Target, a SnoaL-like domain-containing protein from a Verrucomicrobiota bacterium (possibly a single domain of it): MNEDAALSMLLRNLKHDQVYAKRISLDCVTFDTEEKTNAYFQFALRENHTAKCGGDPDTSPIVDRYRVYRASGKIEWLNAVEDNWQPYNRSRIK

Starting binder, a 114-residue nanobody (VHH): QVQLVESGGGLVQAGGSLRLSCAASGSISSDSMIGWYRQAPGKQRELVAAIYFSVFKYYADSVKGRFTLSRDNAKNTVYLQMNSLKPEDTAVYYCNVNGSENYWGQGTQVTVSS

Folding the sequences together gives this model.
């Protein structure tokens, strides 16, 4: 799958599972692609600091990182506390 | 059926600004991606900025902080504000709607001179 399809799949899961509903408004986030490899795309979810959303307009902190695998469509999440990639699971992402 | 018409391309000096418009004729589902790709000579077409499911915004790392995507639902139009333009932003920019079907505009040339 290409980058657009991979991001679409990730965002559909995040919206469906309401992963960030109690953390940050979806109107106040952006995604960027940090890495493209033959195996996966790595995306960063960032806070979008604007007048509406608040925060320092000179910063855009990372909220979470995800990998979407090109062949399988498997999604992984970076557990920053353990410093490892884990299978996507709504109950783990806090 | 949906037709996409881009406008706003042109020649600009580095550090300058341009605003691209993509006007859509027809209904665009809220389950669609709407966005901009670009293609420079000899390079693959790359995703620049998009809105997914009317909510999630994406920006390529090379344009983050400089480009802003916005949408006017009343006019059925998507805009790409391009600030602090660099010569490496030189490309043909394509509007795209991707959902149940995939639609492309004809493209608009952006040329950034040093």
């Amino acid at each position: 799958m290409n980058e657009d399809a991979a991001l679409s799949m990730l965002l559909r899961n995040l919206k469906h599972d309401q992963v960030y509903a109690k953390r940050i408004s979806l109107d106040c986030v952006t995604f960027d692609t940090e890495e493209k490899t033959n195996a996966y795309f790595q995306f960063a979810l960032r806070e979008n600091h604007t007048a509406k959303c608040g925060g320092d307009p000179d910063t855009s902190p990372i909220v979470d990182r995800y990998r979407v695998y090109r062949a399988s469509g498997k999604i992984e999440w970076l557990n920053a506390v353990e410093d490892n990639w884990q299978p996507y699971n709504r109950s783990r992402i806090k | 059926q949906v037709q996409l018409v881009e406008s706003g391309g042109g020649l600009v000096q580095a550090g300058g600004s341009l605003r691209l418009s993509c006007a859509a004729s027809g209904s665009i589902s809220s389950d669609s991606m709407i966005g901009w790709y670009r293609q420079a000579p000899g390079k693959q077409r790359e995703l620049v900025a998009a809105i997914y499911f009317s909510v999630f915004k994406y920006y390529a790392d090379s344009v983050k902080g400089r480009f802003t995507l916005s949408r006017d639902n009343a006019k059925n139009t998507v805009y790409l504000q391009m600030n602090s333009l660099k010569p490496e932003d030189t490309a043909v920019y394509y509007c795209n709607v991707n959902g149940s079907e995939n639609y492309w505009g004809q493209g608009t040339q952006v040329t950034v001179s040093s």

The site on the target comprised helical residues (E3, D4, L7, S8, L11, R12, L14, K15, Y20), loop residues (L26, D27) and strand residues (V29 to T33, R46). The starting nanobody met it mainly through CDR2. Residues are numbered sequentially along each chain, without an antibody numbering scheme, and all mutations were in the binder. Every structure and every change in binding was computed, and none was measured. The starting design served as the first lead.

For F56T, the model expected binding to fall sharply. In the lead, this CDR2 phenylalanine lay against target L11, K15, L26 and F31, a largely nonpolar patch spanning helix, loop and strand. The variant had no reliable pose. A short, partly polar threonine probably could not cover the same surface.

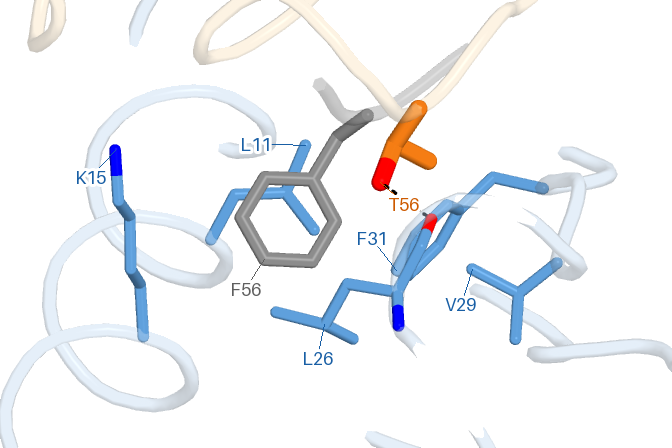
F56T beside target L11, K15, L26, V29 and F31, with the old side chain in gray, the new one in orange and target residues in blue. Each close-up shows one of several predicted models, with close polar atoms joined by dashes; the text goes by what most predictions agree on, which may be fewer bonds.

The M33K variant was built from the current lead and was predicted to bind neither more strongly nor more weakly. The CDR1 methionine had only grazed target D4, whereas lysine packed against it and formed a salt bridge. The cost of desolvating charges and ordering a flexible side chain may have offset the new ion pair. The lead was unchanged.

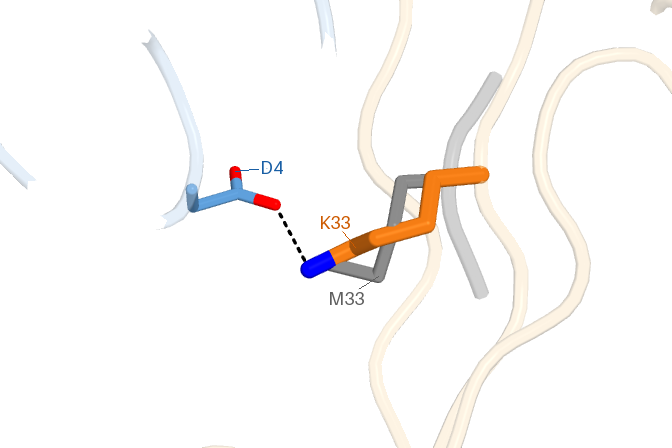
M33K beside target D4.

After M33R/F56T, the predicted affinity was far lower. Arginine offered a positive charge near target D4, but the binder again lost the ring that covered target L11, K15, L26 and F31, and the complex could not be modelled with confidence. Since F56T alone had done comparable damage, the result said little about arginine.

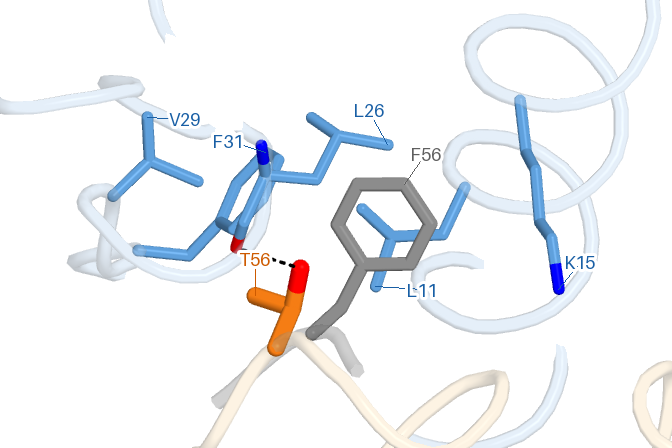
The F56T mutation of this variant, with target L11, K15, L26, V29 and F31.

The Y58N form was predicted to perform far worse than the current lead. Binder Y58, in CDR2, had hydrogen-bonded to target E3 and T33 while packing against L7, F31 and D32. No dependable pose emerged with asparagine, which can form hydrogen bonds but presumably lacked the reach and ring surface to join helix and strand.

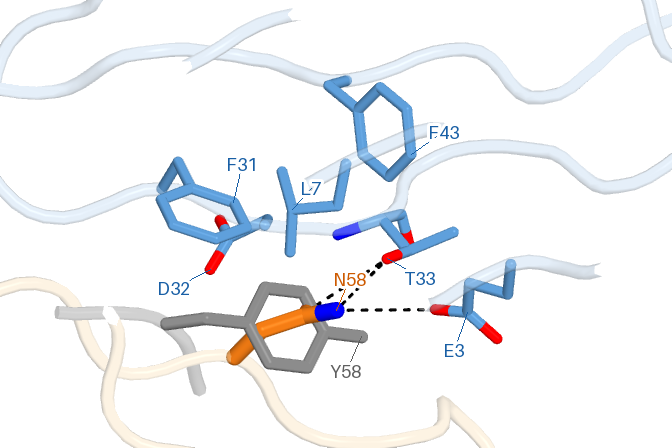
Y58N with target E3, L7, F31, D32, T33 and F43.

For D31T, the model expected a large drop in binding. This CDR1 aspartate had no persistent contact with the target, yet the variant could not be placed reliably. The lead's contacts did not explain the result, although an effect on loop shape or on longer-range electrostatics was possible.

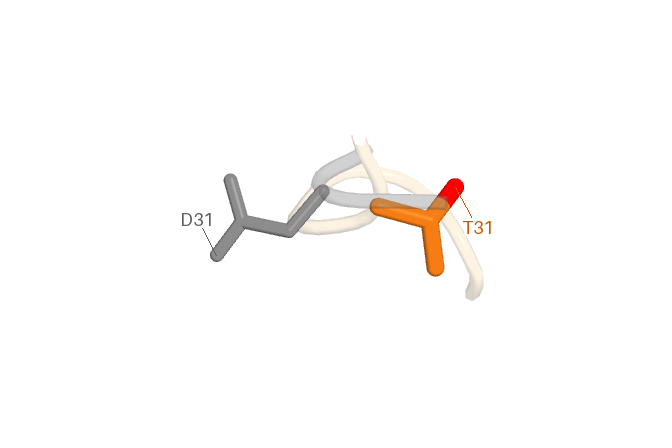
D31T, with no target residue near enough to be drawn.

The K57S/Y59F variant, also built from the starting design, was predicted to be much the weaker binder. Both CDR2 positions had formed main-chain hydrogen bonds with target F31, and binder Y59 had also rested on target T30. Such bonds do not directly involve side chains, but the variant had no credible pose. Serine may have made the paired backbone less stable, or the tyrosine hydroxyl may have mattered; the two changes were not separated.

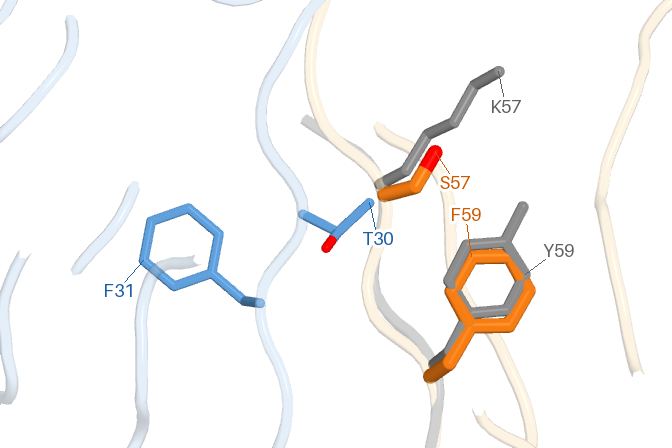
K57S/Y59F laid onto the lead's pose, with target T30 and F31.

After Y52W/F53Y, the computed affinity was much lower. In CDR2, binder Y52 had hydrogen-bonded to target D4 and packed against L7, S8 and L11, while binder F53 lay on target L11 and R12. Both replacements were aromatic, yet no reliable complex was obtained. The larger indole or the added hydroxyl may have fitted poorly against the helix.

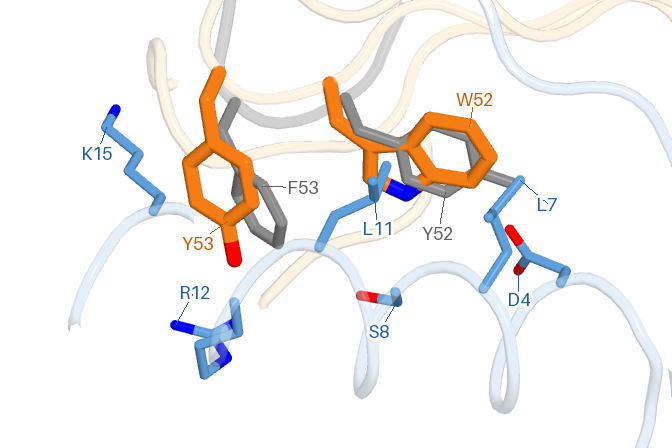
Y52W/F53Y laid onto the lead's pose, with target D4, L7, S8, L11, R12 and K15.

The M33R/Y52F form was predicted to outperform the current lead and replaced it. Binder F52 kept the packing against target L7, S8 and L11 but gave up the hydrogen bond to D4, while binder R33 formed a salt bridge with that aspartate. One reading was that the carboxylate had gained a charged partner while the leucines retained a nonpolar ring. Neither mutation was tested alone, so the gain belonged to the pair.

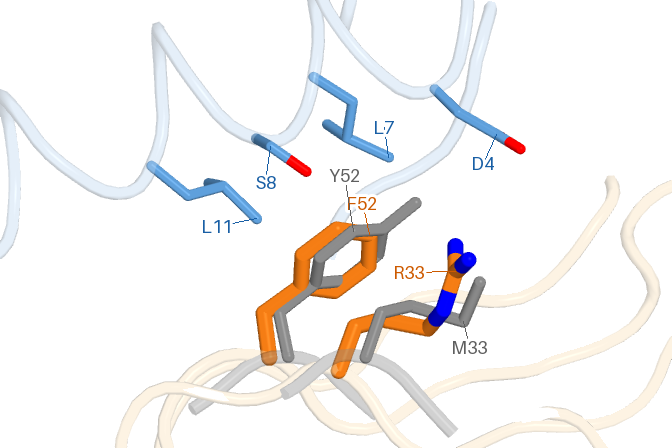
M33R/Y52F with target D4, L7, S8 and L11.

For F52Y/Y58H, made on the new lead, the model expected binding to fall steeply. The first mutation restored the original tyrosine beside target L7, S8 and L11. The second put a smaller, more polar ring where binder Y58 had packed on target L7, F31 and D32 and hydrogen-bonded to T33. The pose became uncertain. Because tyrosine at 52 had supported a pose earlier, histidine was the likelier cause, although a conflict between binder Y52 and R33 could not be excluded.

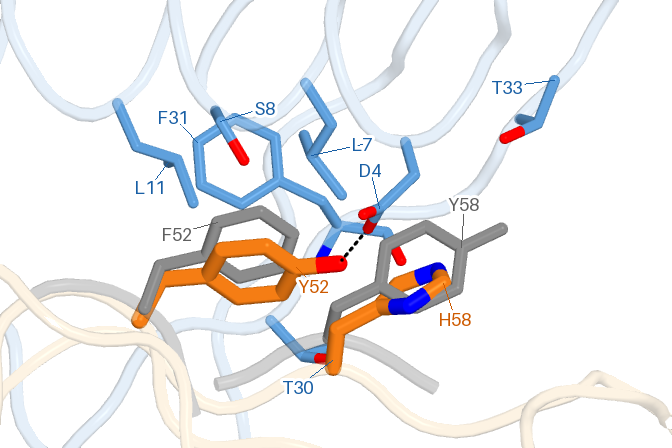
F52Y/Y58H with target D4, L7, S8, L11, T30, F31 and T33.

The Y58K/Y59L variant was built from the same lead and was predicted to bind far more weakly. It removed both the ring lying on target L7, F31 and D32 and the ring lying on T30, and yielded no trustworthy pose. Lysine might in principle have paired with target E3 or D32, but a flexible, charged chain was probably a poor substitute for a flat aromatic face.

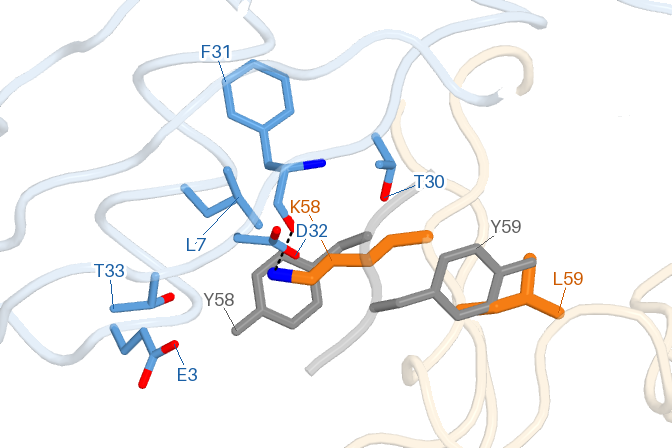
Y58K/Y59L with target E3, L7, T30, F31, D32 and T33.

After F52R/Y59A, the predicted affinity was again far lower, and the binder could not be docked with confidence. Arginine brought a charge to the position that faced target L7, S8 and L11, while alanine left little side chain to meet T30. Either an unfavorable charge among the leucines or the lost packing could have been responsible.

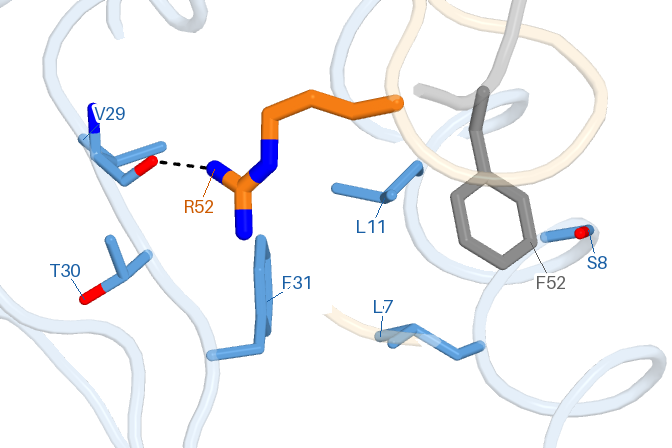
The F52R mutation of this variant, with target L7, S8, L11, V29, T30 and F31 drawn.

The Y59V form was predicted to perform better than the current lead and was carried forward with M33R/Y52F. Like tyrosine, valine packed on target T30 and kept the main-chain hydrogen bond with F31, so a ring was not required here. Elsewhere, binder framework residue Y37 gained contact with target D4. The β-branched valine may have favored the extended backbone needed for strand pairing and allowed the binder to settle slightly differently.

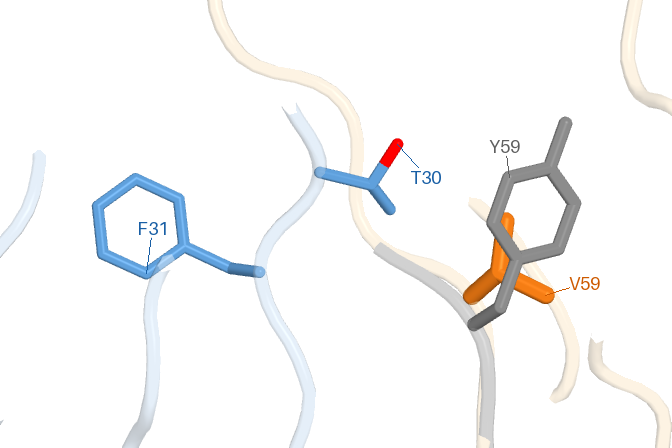
Y59V with target T30 and F31.

For F56R/K57F, the model expected a severe loss of binding. In the updated lead, binder F56 touched target L14 as well as L11, K15, L26 and F31, and binder K57 still paired with the F31 backbone. The variant had no well-defined pose. A charge in this nonpolar patch, close to target K15, was a plausible cause and agreed with the earlier sensitivity of position 56, but K57F may have contributed.

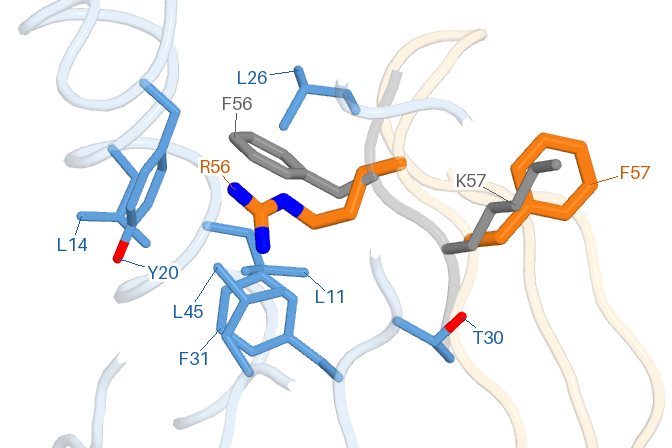
F56R/K57F laid onto the lead's pose, with target L11, L14, Y20, L26, T30, F31 and L45.

The Y58K variant, built from the lead containing V59, was predicted to be by far the weaker binder. No reliable pose remained once the tyrosine that packed on target L7, F31 and D32 and hydrogen-bonded to T33 was gone. Here lysine was isolated as sufficient for the loss. Together with Y58N, this suggested that polarity or charge could not replace the tyrosine's shape.

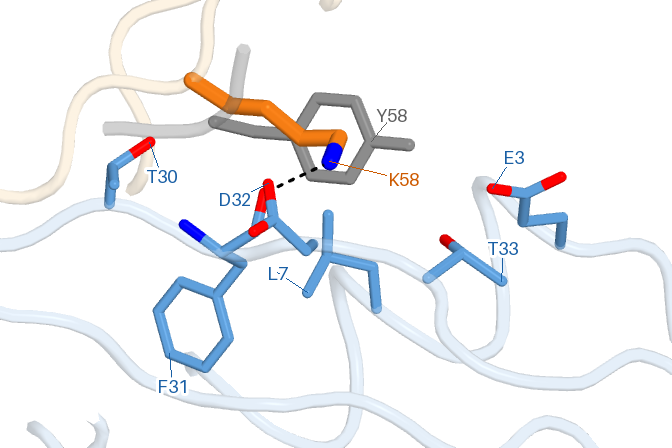
Y58K with target E3, L7, T30, F31, D32 and T33.

After R33M/F52A, the modelled affinity was much lower, with no convincing pose. In this lead, binder R33 only brushed target D4 and S8, its earlier salt bridge no longer evident, whereas binder F52 still packed on target L7, S8 and L11. Shrinking that ring to a methyl group therefore seemed the more damaging change, although the two were not tested separately.

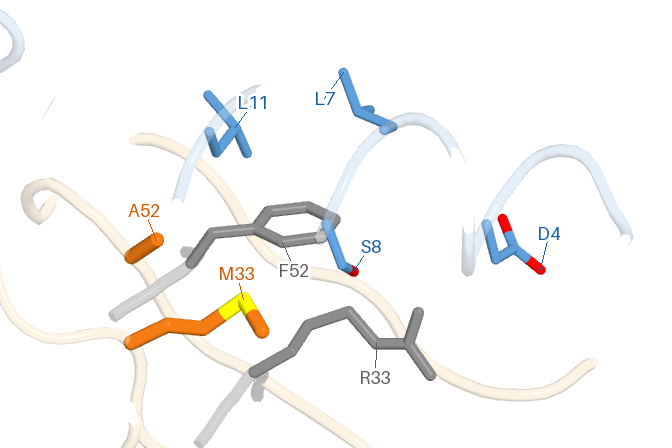
R33M/F52A with target D4, L7, S8 and L11.

The F52P form was predicted to perform much worse than the current lead and could not be positioned reliably. Proline removed the aromatic surface facing target L7, S8 and L11. It also restricts the backbone and lacks an amide hydrogen, so distortion of CDR2 may have added to the lost packing.

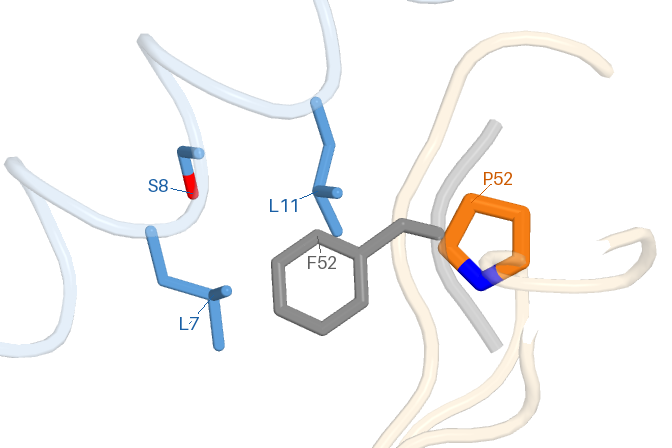
F52P laid onto the lead's pose, with target L7, S8 and L11.

For F53Q/V55L, the model expected binding to decline sharply. Binder F53 had packed on target L11, R12 and K15, with a backbone hydrogen bond to K15, while binder V55 made only glancing contact with target K15 and L26. The variant gave no secure pose. Glutamine probably covered the leucine and the long basic side chains less well than a ring, but crowding by the larger residue at 55 was also possible.

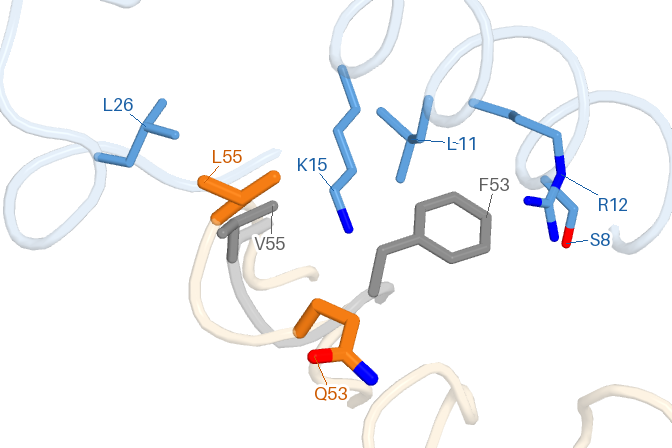
F53Q/V55L laid onto the lead's pose, with target S8, L11, R12, K15 and L26.

The best design overall carried M33R/Y52F/Y59V and was predicted to bind far better than the starting nanobody, with moderate confidence in the modelled interface.

Final sequence: QVQLVESGGGLVQAGGSLRLSCAASGSISSDSRIGWYRQAPGKQRELVAAIFFSVFKYVADSVKGRFTLSRDNAKNTVYLQMNSLKPEDTAVYYCNVNGSENYWGQGTQVTVSS

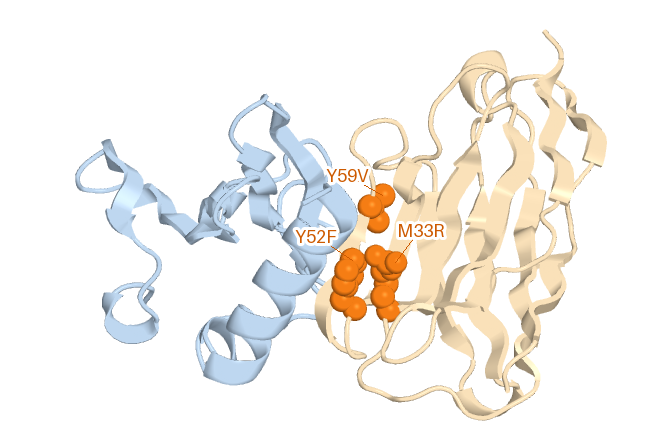
The final complex, with the target in pale blue, the binder in pale orange and the side chains that differ from the start as orange spheres.

Overall, the predictions favored a binder with an aromatic CDR2 surface next to a stretch of backbone paired with the target strand. The preferred residues were phenylalanine at 52 against target L7, S8 and L11; phenylalanine at 53 against L11, R12 and K15; phenylalanine at 56 against L11, L14, K15, L26 and F31; and tyrosine at 58, covering L7, F31 and D32 and hydrogen-bonding to T33. Binder positions 57 and 59 supplied main-chain bonds to target F31, with a compact valine at 59 preferred to tyrosine.

Polar contacts surrounded this core. In the final model, binder Y37 hydrogen-bonded to target D4, binder D31 formed a salt bridge with target K15, and binder K64 formed one with target D32. Arginine at 33 was favored jointly with F52, although its salt bridge did not persist. Like charges remained close between binder D61 and target D32, and between binder K64 and target R46, and neither pair was tested. The predictions argued against threonine at 31 and against trading the rings at 52, 53, 56 or 58 for small, polar or charged side chains, most directly for F52P, F56T, Y58N and Y58K, each of which was tested alone.